Editing a nanobody against a peptidyl-prolyl cis-trans isomerase

The target was a peptidyl-prolyl cis-trans isomerase from Planctomycetota, possibly one domain of the full protein.

Target sequence: MNLGLNASRRHLLSLSCLATALLYCTGCSQLMPGPPAPAADADPEFTTTDSGLKYRILRQSDGVKPKPGQHVKVDYEGRLDDGTLFDSSYQKGTSAIFSLDDVVAGWTEGLRYVGEGGMIELEIPSELGYGAAGKPPTIPRDATLHFTVELIRVFPHPR

Starting nanobody, numbered sequentially rather than by an antibody scheme: QVQLQESGGGLVQAGGSLRLSCAASERTFSLYDMGWFRQGPGKEREFAAAINWSGGSTYYADSVKGRFTISRDNDKNTVYLQMNSLKPDDTAVYYCAASDNFVIVRARSEERYNYWGQGTQVTVSS

Predicted starting complex, target first:
Amino acid sequence: MNLGLNASRRHLLSLSCLATALLYCTGCSQLMPGPPAPAADADPEFTTTDSGLKYRILRQSDGVKPKPGQHVKVDYEGRLDDGTLFDSSYQKGTSAIFSLDDVVAGWTEGLRYVGEGGMIELEIPSELGYGAAGKPPTIPRDATLHFTVELIRVFPHPR
Amino acid sequence: QVQLQESGGGLVQAGGSLRLSCAASERTFSLYDMGWFRQGPGKEREFAAAINWSGGSTYYADSVKGRFTISRDNDKNTVYLQMNSLKPDDTAVYYCAASDNFVIVRARSEERYNYWGQGTQVTVSS
Repeated sequence: MNLGLNASRRHLLSLSCLATALLYCTGCSQLMPGPPAPAADADPEFTTTDSGLKYRILRQSDGVKPKPGQHVKVDYEGRLDDGTLFDSSYQKGTSAIFSLDDVVAGWTEGLRYVGEGGMIELEIPSELGYGAAGKPPTIPRDATLHFTVELIRVFPHPR
Repeated sequence: QVQLQESGGGLVQAGGSLRLSCAASERTFSLYDMGWFRQGPGKEREFAAAINWSGGSTYYADSVKGRFTISRDNDKNTVYLQMNSLKPDDTAVYYCAASDNFVIVRARSEERYNYWGQGTQVTVSS
């Protein structure tokens, strides 16, 4: 119990160190920048649109929804079916501003379903992405693209 | 983070030719799509040419199509702009740009390009 029992406390501390190491590894994962977890109001299932796009709202918002031709400010993450990360504004350390006229077709359609301040998950079939050609070496042929997008701001059309 | 340095600018007479080079930091050059943009006196910066990471696809502004040729040498981490039949209206600062973005598909979009050189002056005299 006293200092003589520190050996028993050391065994318990060793188990606590293993648990701490596991928590530390988990904490290291939380230091990697990425999208927040889905909100409590997230859609439980994907919606499939007529184009074959699949989407799921991860955080609902009553904010303005983008229209074609508008610029949006976003944070986003893109992954392949196998989980390979191919693009991330979080890892680049700065939000991106995109014209919805200039992006993969799945984004042009998909962002119309989410309001400013919301978050959307997109599952983009290859026809609405990089198609049969892909974008080697990073995007394989016929790849489905998985995006999580936080819609930070919708800009009005330039005059 | 890729760093870009343009070279090959200068003074040239109308009808002449000039070749611009853009050297990139080495390790990841083959992952980038590359572009050339230009800014003439009193004008906004505009798209001139782009080339995908492999060199398999090229894109040109209508104003330079048929006169300018973009190319790349991935072994030398360099992109080139061969400019022929130069006109006074081609006078501009020419910027090299690189993209690692997988959302924007339009090659002429300035927002596609995350990394920019400092520019090189091209002056075409009459």

All structures and binding effects described here were predicted by computation, and none was measured in a laboratory.

1. The first candidate combined Leu31→Val in CDR1 with Phe102→Trp and Arg106→Asp in CDR3. The calculation disfavored it. Neither it nor the starting nanobody had a reliable pose on the target, so contacts could not explain the difference. The starting design remained the running best.

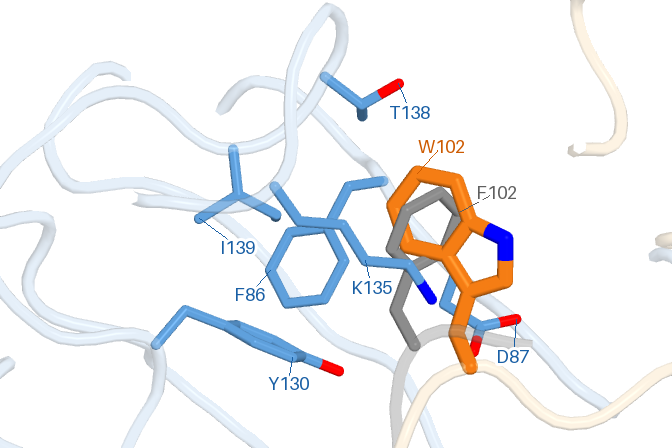
Phe102→Trp near target Phe86, Asp87, Tyr130 and Ile139, with the old side chain in gray, the new one in orange and target residues in blue. Here and below, any dashes link polar atoms that lie close in one sampled model; some don't hold up in repeat predictions, and the text doesn't count them.

2. Asp100→Tyr, a single edit in CDR3, was disfavored by the calculation. It exchanged a small, negatively charged side chain for a large aromatic one. The binding position remained uncertain, leaving no structural explanation, and the edit was dropped.

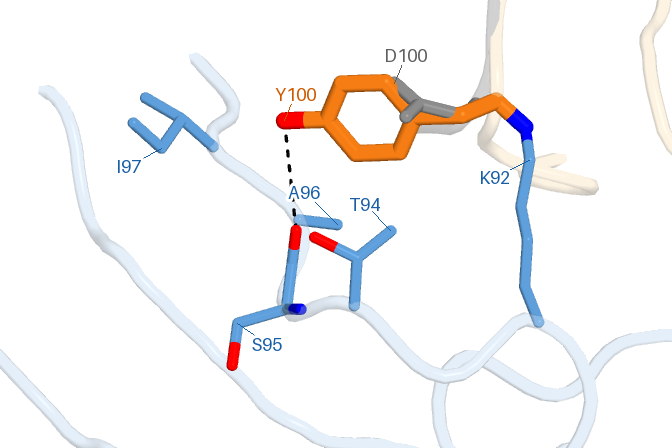
Asp100→Tyr near target Lys92, Ala96 and Ile97, with the old binder overlaid on the new pose.

3. Trp53→Val in CDR2 came together with Val103→Phe in CDR3, and the calculation disfavored the pair. One edit removed an aromatic ring and the other added one, but without a trustworthy pose neither could be linked to the result. The starting design stayed in place.

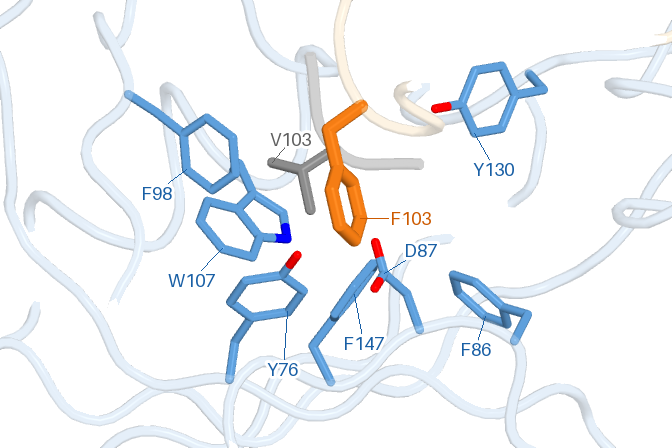
Val103→Phe among target Tyr76, Phe98, Trp107 and Phe147.

4. Ile104→Val and Val105→Asn, neighbors in CDR3, were strongly favored by the calculation. A well-defined pose appeared. Binder Val104 rested against target Phe98 and Asp102, while binder Asn105 made a backbone-to-backbone hydrogen bond with target Asp102 and lay against target Val104 and Tyr130. Trimming one side chain and removing the β-branch from the next may have let CDR3 settle along the target's loop, though the two contributions could not be separated. This candidate became the running best.

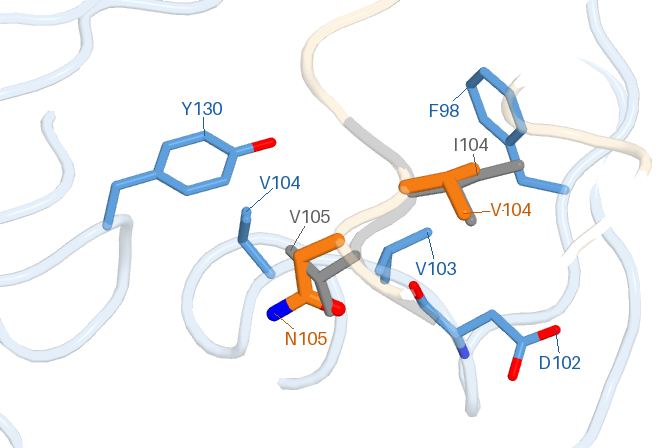
Ile104→Val and Val105→Asn beside target Phe98, Asp102, Val104 and Tyr130.

5. Three CDR3 edits followed: Val103→Tyr, Asn105→Asp and Arg112→Ile. The calculation strongly disfavored them, and the pose became unreliable. Binder Val103 had occupied a hydrophobic pocket formed by target Tyr76, Phe98, Val103, Trp107 and Phe147, where tyrosine was probably too large. The new Asp105 may also have been repelled by target Asp102. Any benefit from removing binder Arg112, a positive charge close to target Lys135, went unseen. None of the edits was kept.

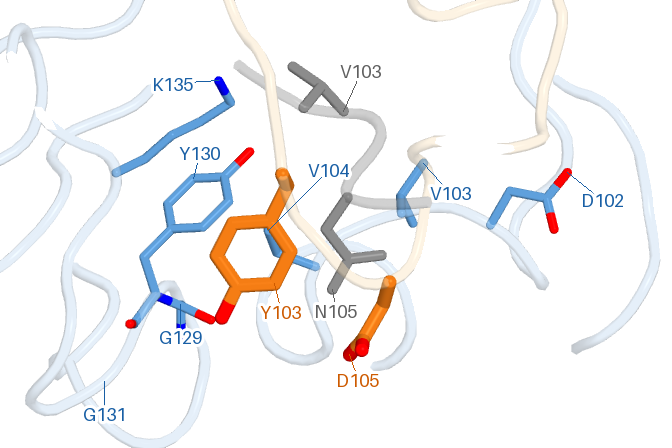
Val103→Tyr and Asn105→Asp, overlaid on the earlier pose, near target Asp102, Val103, Val104 and Tyr130.

6. The next candidate paired Val103→Phe with Arg106→Lys and was heavily disfavored by the calculation. No dependable pose remained. Binder Arg106 had formed a salt bridge with target Asp102, which lysine could in principle preserve. That made crowding of the pocket by phenylalanine the likelier cause, although it was not tested separately. Candidate 4 remained the running best.

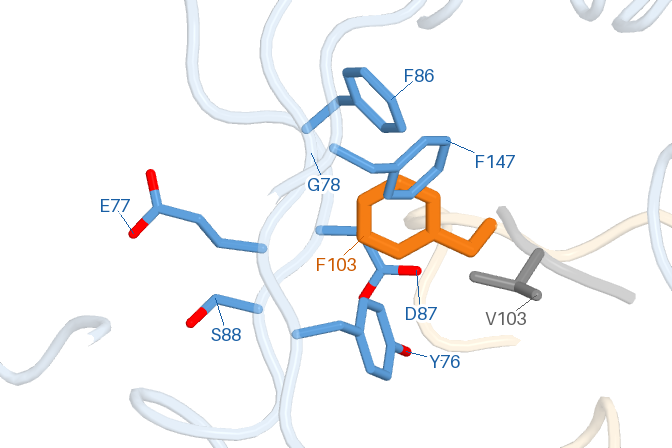
Val103→Phe, overlaid on the earlier pose, near target Tyr76, Phe86, Asp87 and Phe147.

7. Ala107→Gly, alone in CDR3, was disfavored by the calculation. Neither residue touched the target consistently, yet the pose shifted. Backbone hydrogen bonds formed from binder Asn101 to target Lys135 and from binder Val103 and Val104 to target Tyr130. Meanwhile, binder Trp53 lost its hold on target Pro136 and Pro137, and binder Val104 left target Asp102. Glycine's flexibility may have allowed this rearrangement, whose gains apparently did not cover its losses. The candidate was set aside.

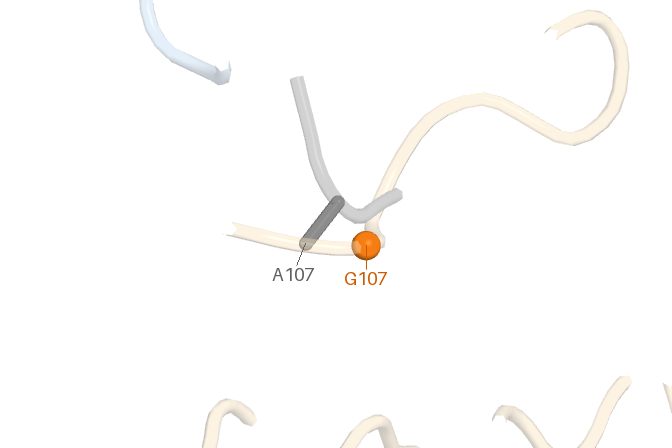
Ala107→Gly, with the old binder overlaid on the new pose and no target residue close enough to draw.

8. Asn101→Tyr and Phe102→Val were combined with Ala107→Gly, and the calculation favored the set. Binder Asn101 had leaned on target Phe98, whereas the broader tyrosine also covered target Lys92 and Ala96. Binder Val102 gave up phenylalanine's contacts with target Lys135 and Thr138, but still packed against Phe86, Asp87 and Ile139 and kept its backbone hydrogen bonds to Asp87 and Tyr130.

Binder Gly107 only grazed target Asp102. Elsewhere, binder Trp53 moved from target Pro137 to Lys135, and binder Val104 and Arg106 gained backbone hydrogen bonds while binder Asp100 lost one. Since glycine alone had been disfavored, the gain probably depended on one or both of the other edits. All three entered the running best.

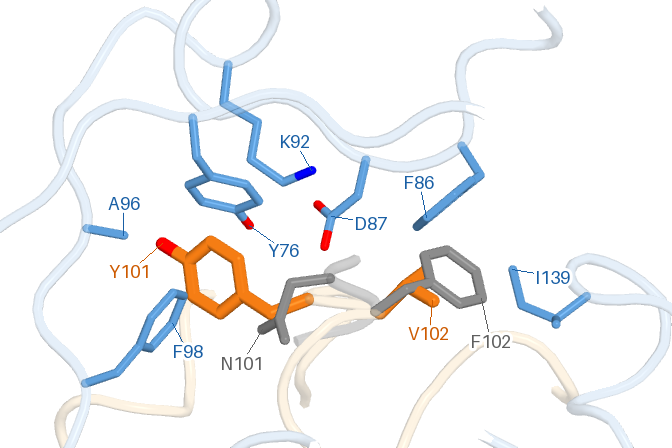
Asn101→Tyr and Phe102→Val against target Phe86, Asp87, Lys92, Ala96, Phe98 and Ile139.

9. The calculation disfavored the single CDR1 edit Leu31→Thr. Both side chains lay against target Pro137, so no lost partner explained the result. The shorter, more polar threonine may have covered the nonpolar proline ring less well. Leucine was retained.

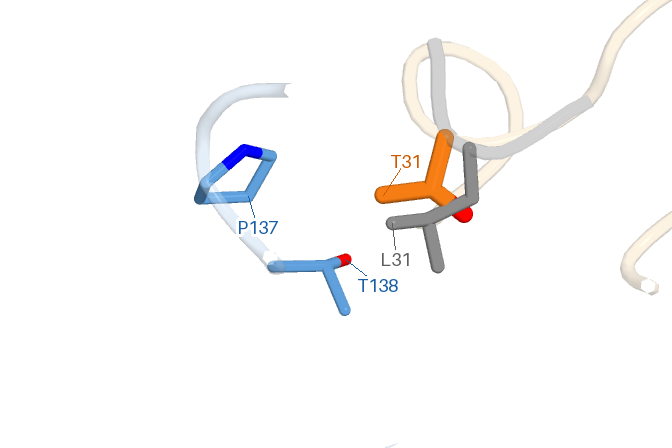
Leu31→Thr beside target Pro137 and Thr138.

10. Leu31→Val, Trp53→Phe and Asp100→Asn placed an edit in each CDR. This candidate was strongly disfavored by the calculation. Binder Val31 scarcely reached target Pro137, while binder Phe53 kept the contact with target Lys135 and added Pro136. Binder Asp100 had formed a salt bridge with target Lys92, but neutral asparagine only brushed Lys92 and Asp87. Losing that charge pair plausibly contributed, as did the looser CDR1 packing. Candidate 8 remained the running best.

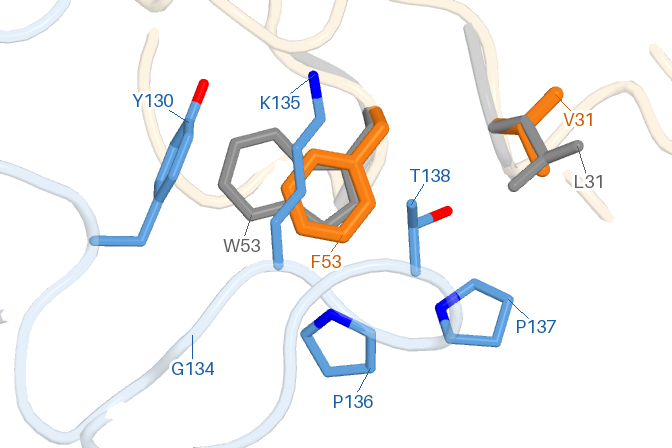
Trp53→Phe and Leu31→Val near target Lys135, Pro136 and Pro137.

11. Ser30→Gln in CDR1 accompanied Val103→Tyr and Asn105→Val in CDR3, and the calculation disfavored them by a wide margin. The pose could no longer be trusted. Binder Ser30 had made only glancing contact with target Pro136 and Pro137, so the CDR3 edits were the stronger suspects. Tyrosine again brought bulk to the pocket position, and Val105 restored a residue from the poorly defined starting design. All three were discarded.

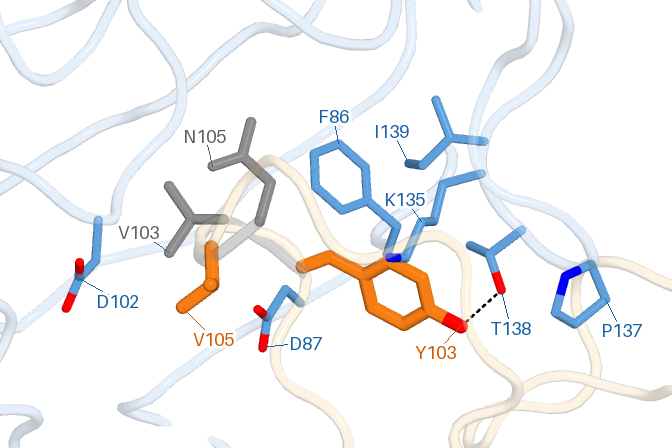
Val103→Tyr and Asn105→Val, with target Phe86, Asp87, Asp102 and Ile139 drawn.

12. On its own, Tyr101→Val was strongly disfavored by the calculation. The binder's tyrosine had spanned target Lys92, Ala96 and Phe98, and without it no reliable pose was found. A flat aromatic ring can lie against both a phenylalanine and the hydrocarbon part of a lysine, whereas valine probably lacked the reach. Tyr101 stayed.

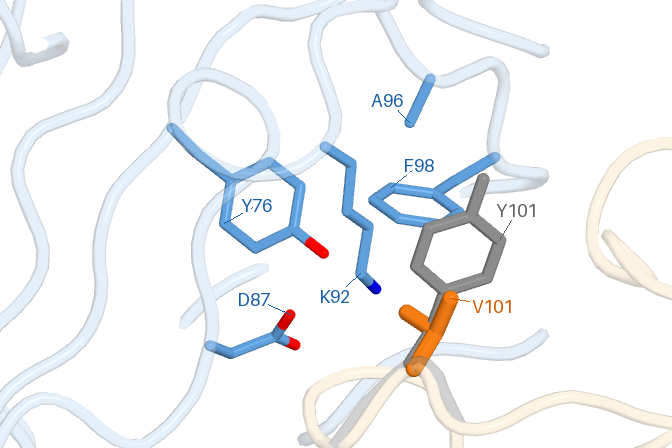
Tyr101→Val near target Lys92, Ala96 and Phe98.

13. Leu31→Val was next made by itself, and the calculation disfavored it. Binder Val31 still packed against target Pro137, so the contacts offered little explanation. Because valine is nonpolar, polarity alone could not account for both this result and the threonine one. Their shared short, β-branched shape was a better guess. The running best kept leucine.

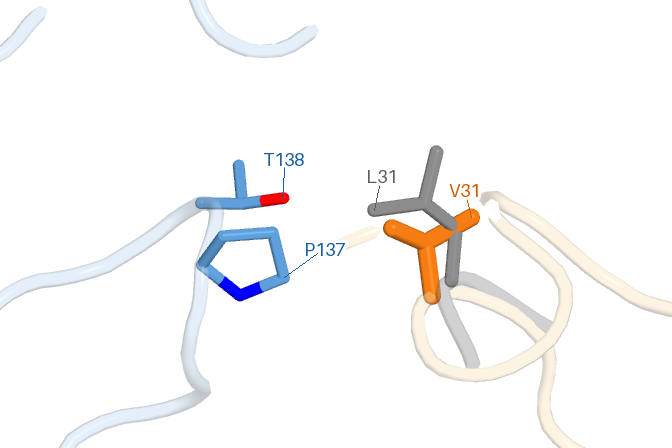
Leu31→Val beside target Pro137 and Thr138.

14. Arg112→Ala, late in CDR3, was favored by the calculation. The arginine had no persistent target contact, and alanine only skimmed target Asp102. The larger changes were nearby: binder Arg108 and Ser109 gained backbone hydrogen bonds to Asp102, and the Ser109 side chain bonded to it too, although binder Val104 lost its packing there. Removing a long, charged side chain may have let this stretch of CDR3 close around the aspartate. The edit was carried into the running best.

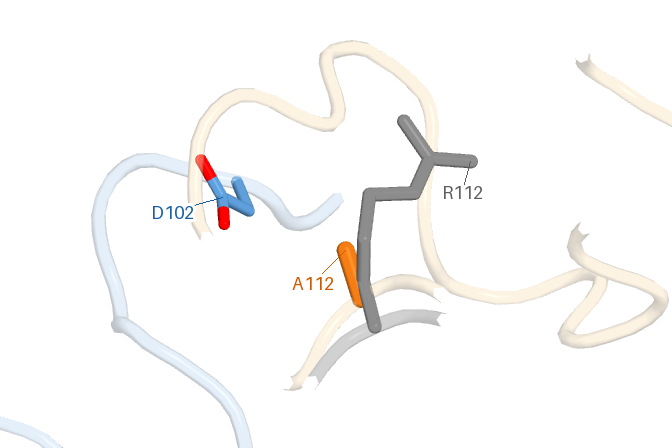
Arg112→Ala near target Asp102.

15. Leu31→Thr, Trp53→Asp and Asn105→Tyr were made together, and the calculation favored the combination. Binder Thr31 no longer held target Pro137. Binder Trp53 had packed against target Lys135 and Pro136, and aspartate gave up the proline but formed a salt bridge with the lysine. Binder Tyr105 preserved the backbone hydrogen bond to target Asp102 and extended its packing from target Val104 and Tyr130 to target Val103.

Threonine alone had been disfavored in an earlier background, so the charge pair and the wider packing were the likelier sources of the gain. Neither was isolated. All three edits joined the running best.

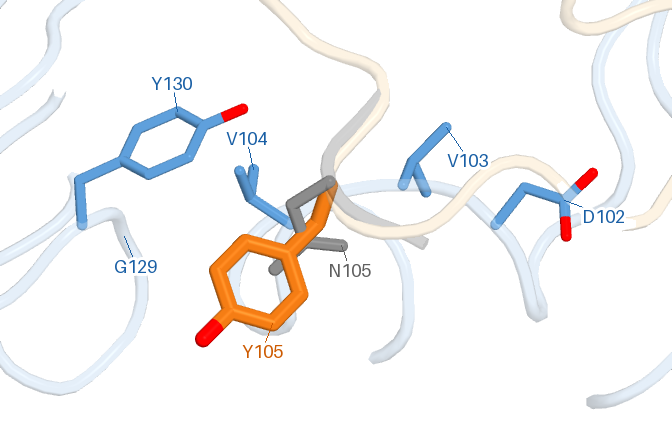
Asn105→Tyr against target Asp102, Val103, Val104 and Tyr130.

16. Val104→Lys, Tyr105→Arg and Ser109→Leu, all in CDR3, were strongly disfavored by the calculation. The nanobody adopted a different pose. Binder Val104 had packed against target Phe98 and hydrogen-bonded through its backbone to Tyr130, whereas lysine lay along the target loop from Asp101 to Val104. Binder Arg105 still touched target Tyr130 but traded the backbone bond to Asp102 for a bond to the backbone of Gly134. Binder Leu109 packed against target Lys135, and serine's bonds to Asp102 were gone.

Long, charged side chains probably suited this largely nonpolar surface poorly, and leucine lacked serine's hydroxyl. The running best was unchanged.

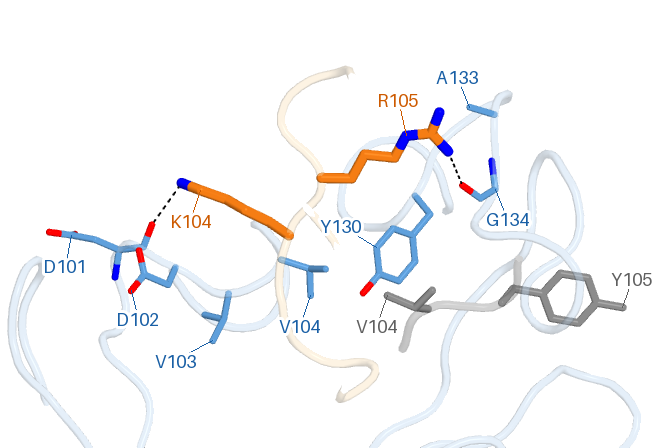
Val104→Lys and Tyr105→Arg near target Asp101, Asp102, Tyr130 and Gly134, with the old binder overlaid on the new pose.

17. Another candidate carried Tyr101→Val, Val102→Phe and Val104→Tyr. The calculation heavily disfavored it, and its placement on the target became uncertain. Valine at binder position 101 had already undone the pose by itself and may have been enough here. Phenylalanine at 102 had been accommodated in candidate 4, while tyrosine at 104 might have crowded target Phe98. None was carried forward.

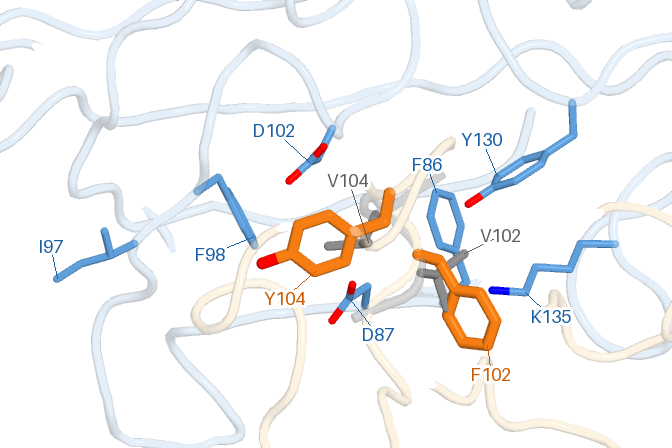
Val102→Phe and Val104→Tyr near target Phe86, Asp87, Phe98 and Tyr130.

18. The single edit Val103→Arg was strongly disfavored by the calculation, and no credible pose survived. Binder Val103 had filled the aromatic pocket while its backbone hydrogen-bonded to target Asp87 and Val104. Arginine would have brought both excess length and a charge into that nonpolar space, probably dislodging the surrounding backbone too. Valine was retained.

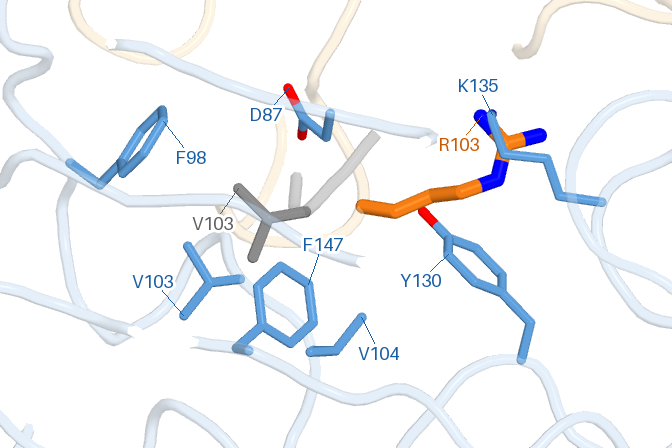
Val103→Arg, overlaid on the earlier pose, near target Asp87, Phe98, Tyr130 and Phe147.

The best design overall was candidate 15, which the calculation favored by a large margin over the start and which had a confidently predicted interface. Relative to the starting nanobody, it carried Leu31→Thr, Trp53→Asp, Asn101→Tyr, Phe102→Val, Ile104→Val, Val105→Tyr, Ala107→Gly and Arg112→Ala.

Final sequence: QVQLQESGGGLVQAGGSLRLSCAASERTFSTYDMGWFRQGPGKEREFAAAINDSGGSTYYADSVKGRFTISRDNDKNTVYLQMNSLKPDDTAVYYCAASDYVVVYRGRSEEAYNYWGQGTQVTVSS

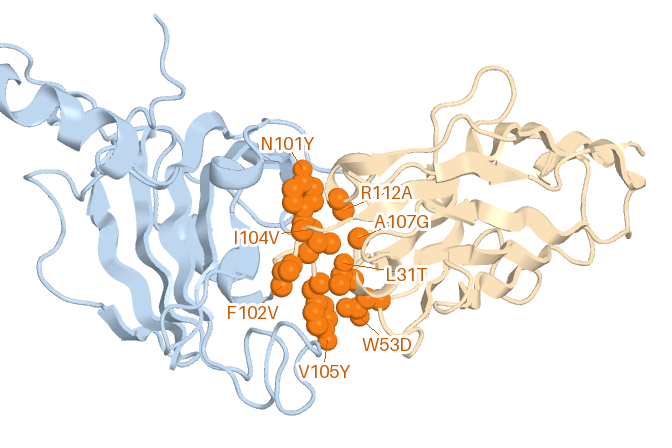
The final complex, with the target in pale blue, the binder in pale orange and side chains that differ from the start as orange spheres.

Against this target, the predictions favored an interface carried by binder positions 101 to 105 in CDR3. At its center was the small, nonpolar Val103, seated among target Tyr76, Phe98, Val103, Trp107 and Phe147. On either side, they favored an aromatic ring at 101 spanning target Lys92, Ala96 and Phe98, and compact valines at 102 and 104, although those valines arrived with other edits. Position 105 accommodated asparagine or tyrosine, with tyrosine covering more of the target loop. Backbone hydrogen bonds to target Asp87, Asp102, Val104 and Tyr130 held this stretch in the model.

Around that core, the favored design matched acids to the target's lysines, with binder Asp100 facing Lys92 and binder Asp33 and Asp53 facing Lys135. Binder Ser109 and the backbones of Arg106 and Arg108 bonded to target Asp102, with alanine preferred to arginine at binder position 112. Binder Glu111 added a hydrogen bond to target His71.

The predictions argued most clearly against arginine at binder position 103 and valine at 101. Aromatic residues at 103, positive charges at 104 and 105, and loss of the acid at 100 also belonged to disfavored candidates, though with less certain individual blame. Thr31 and Gly107 were each disfavored alone, so their presence in the final design was no evidence that this target prefers them.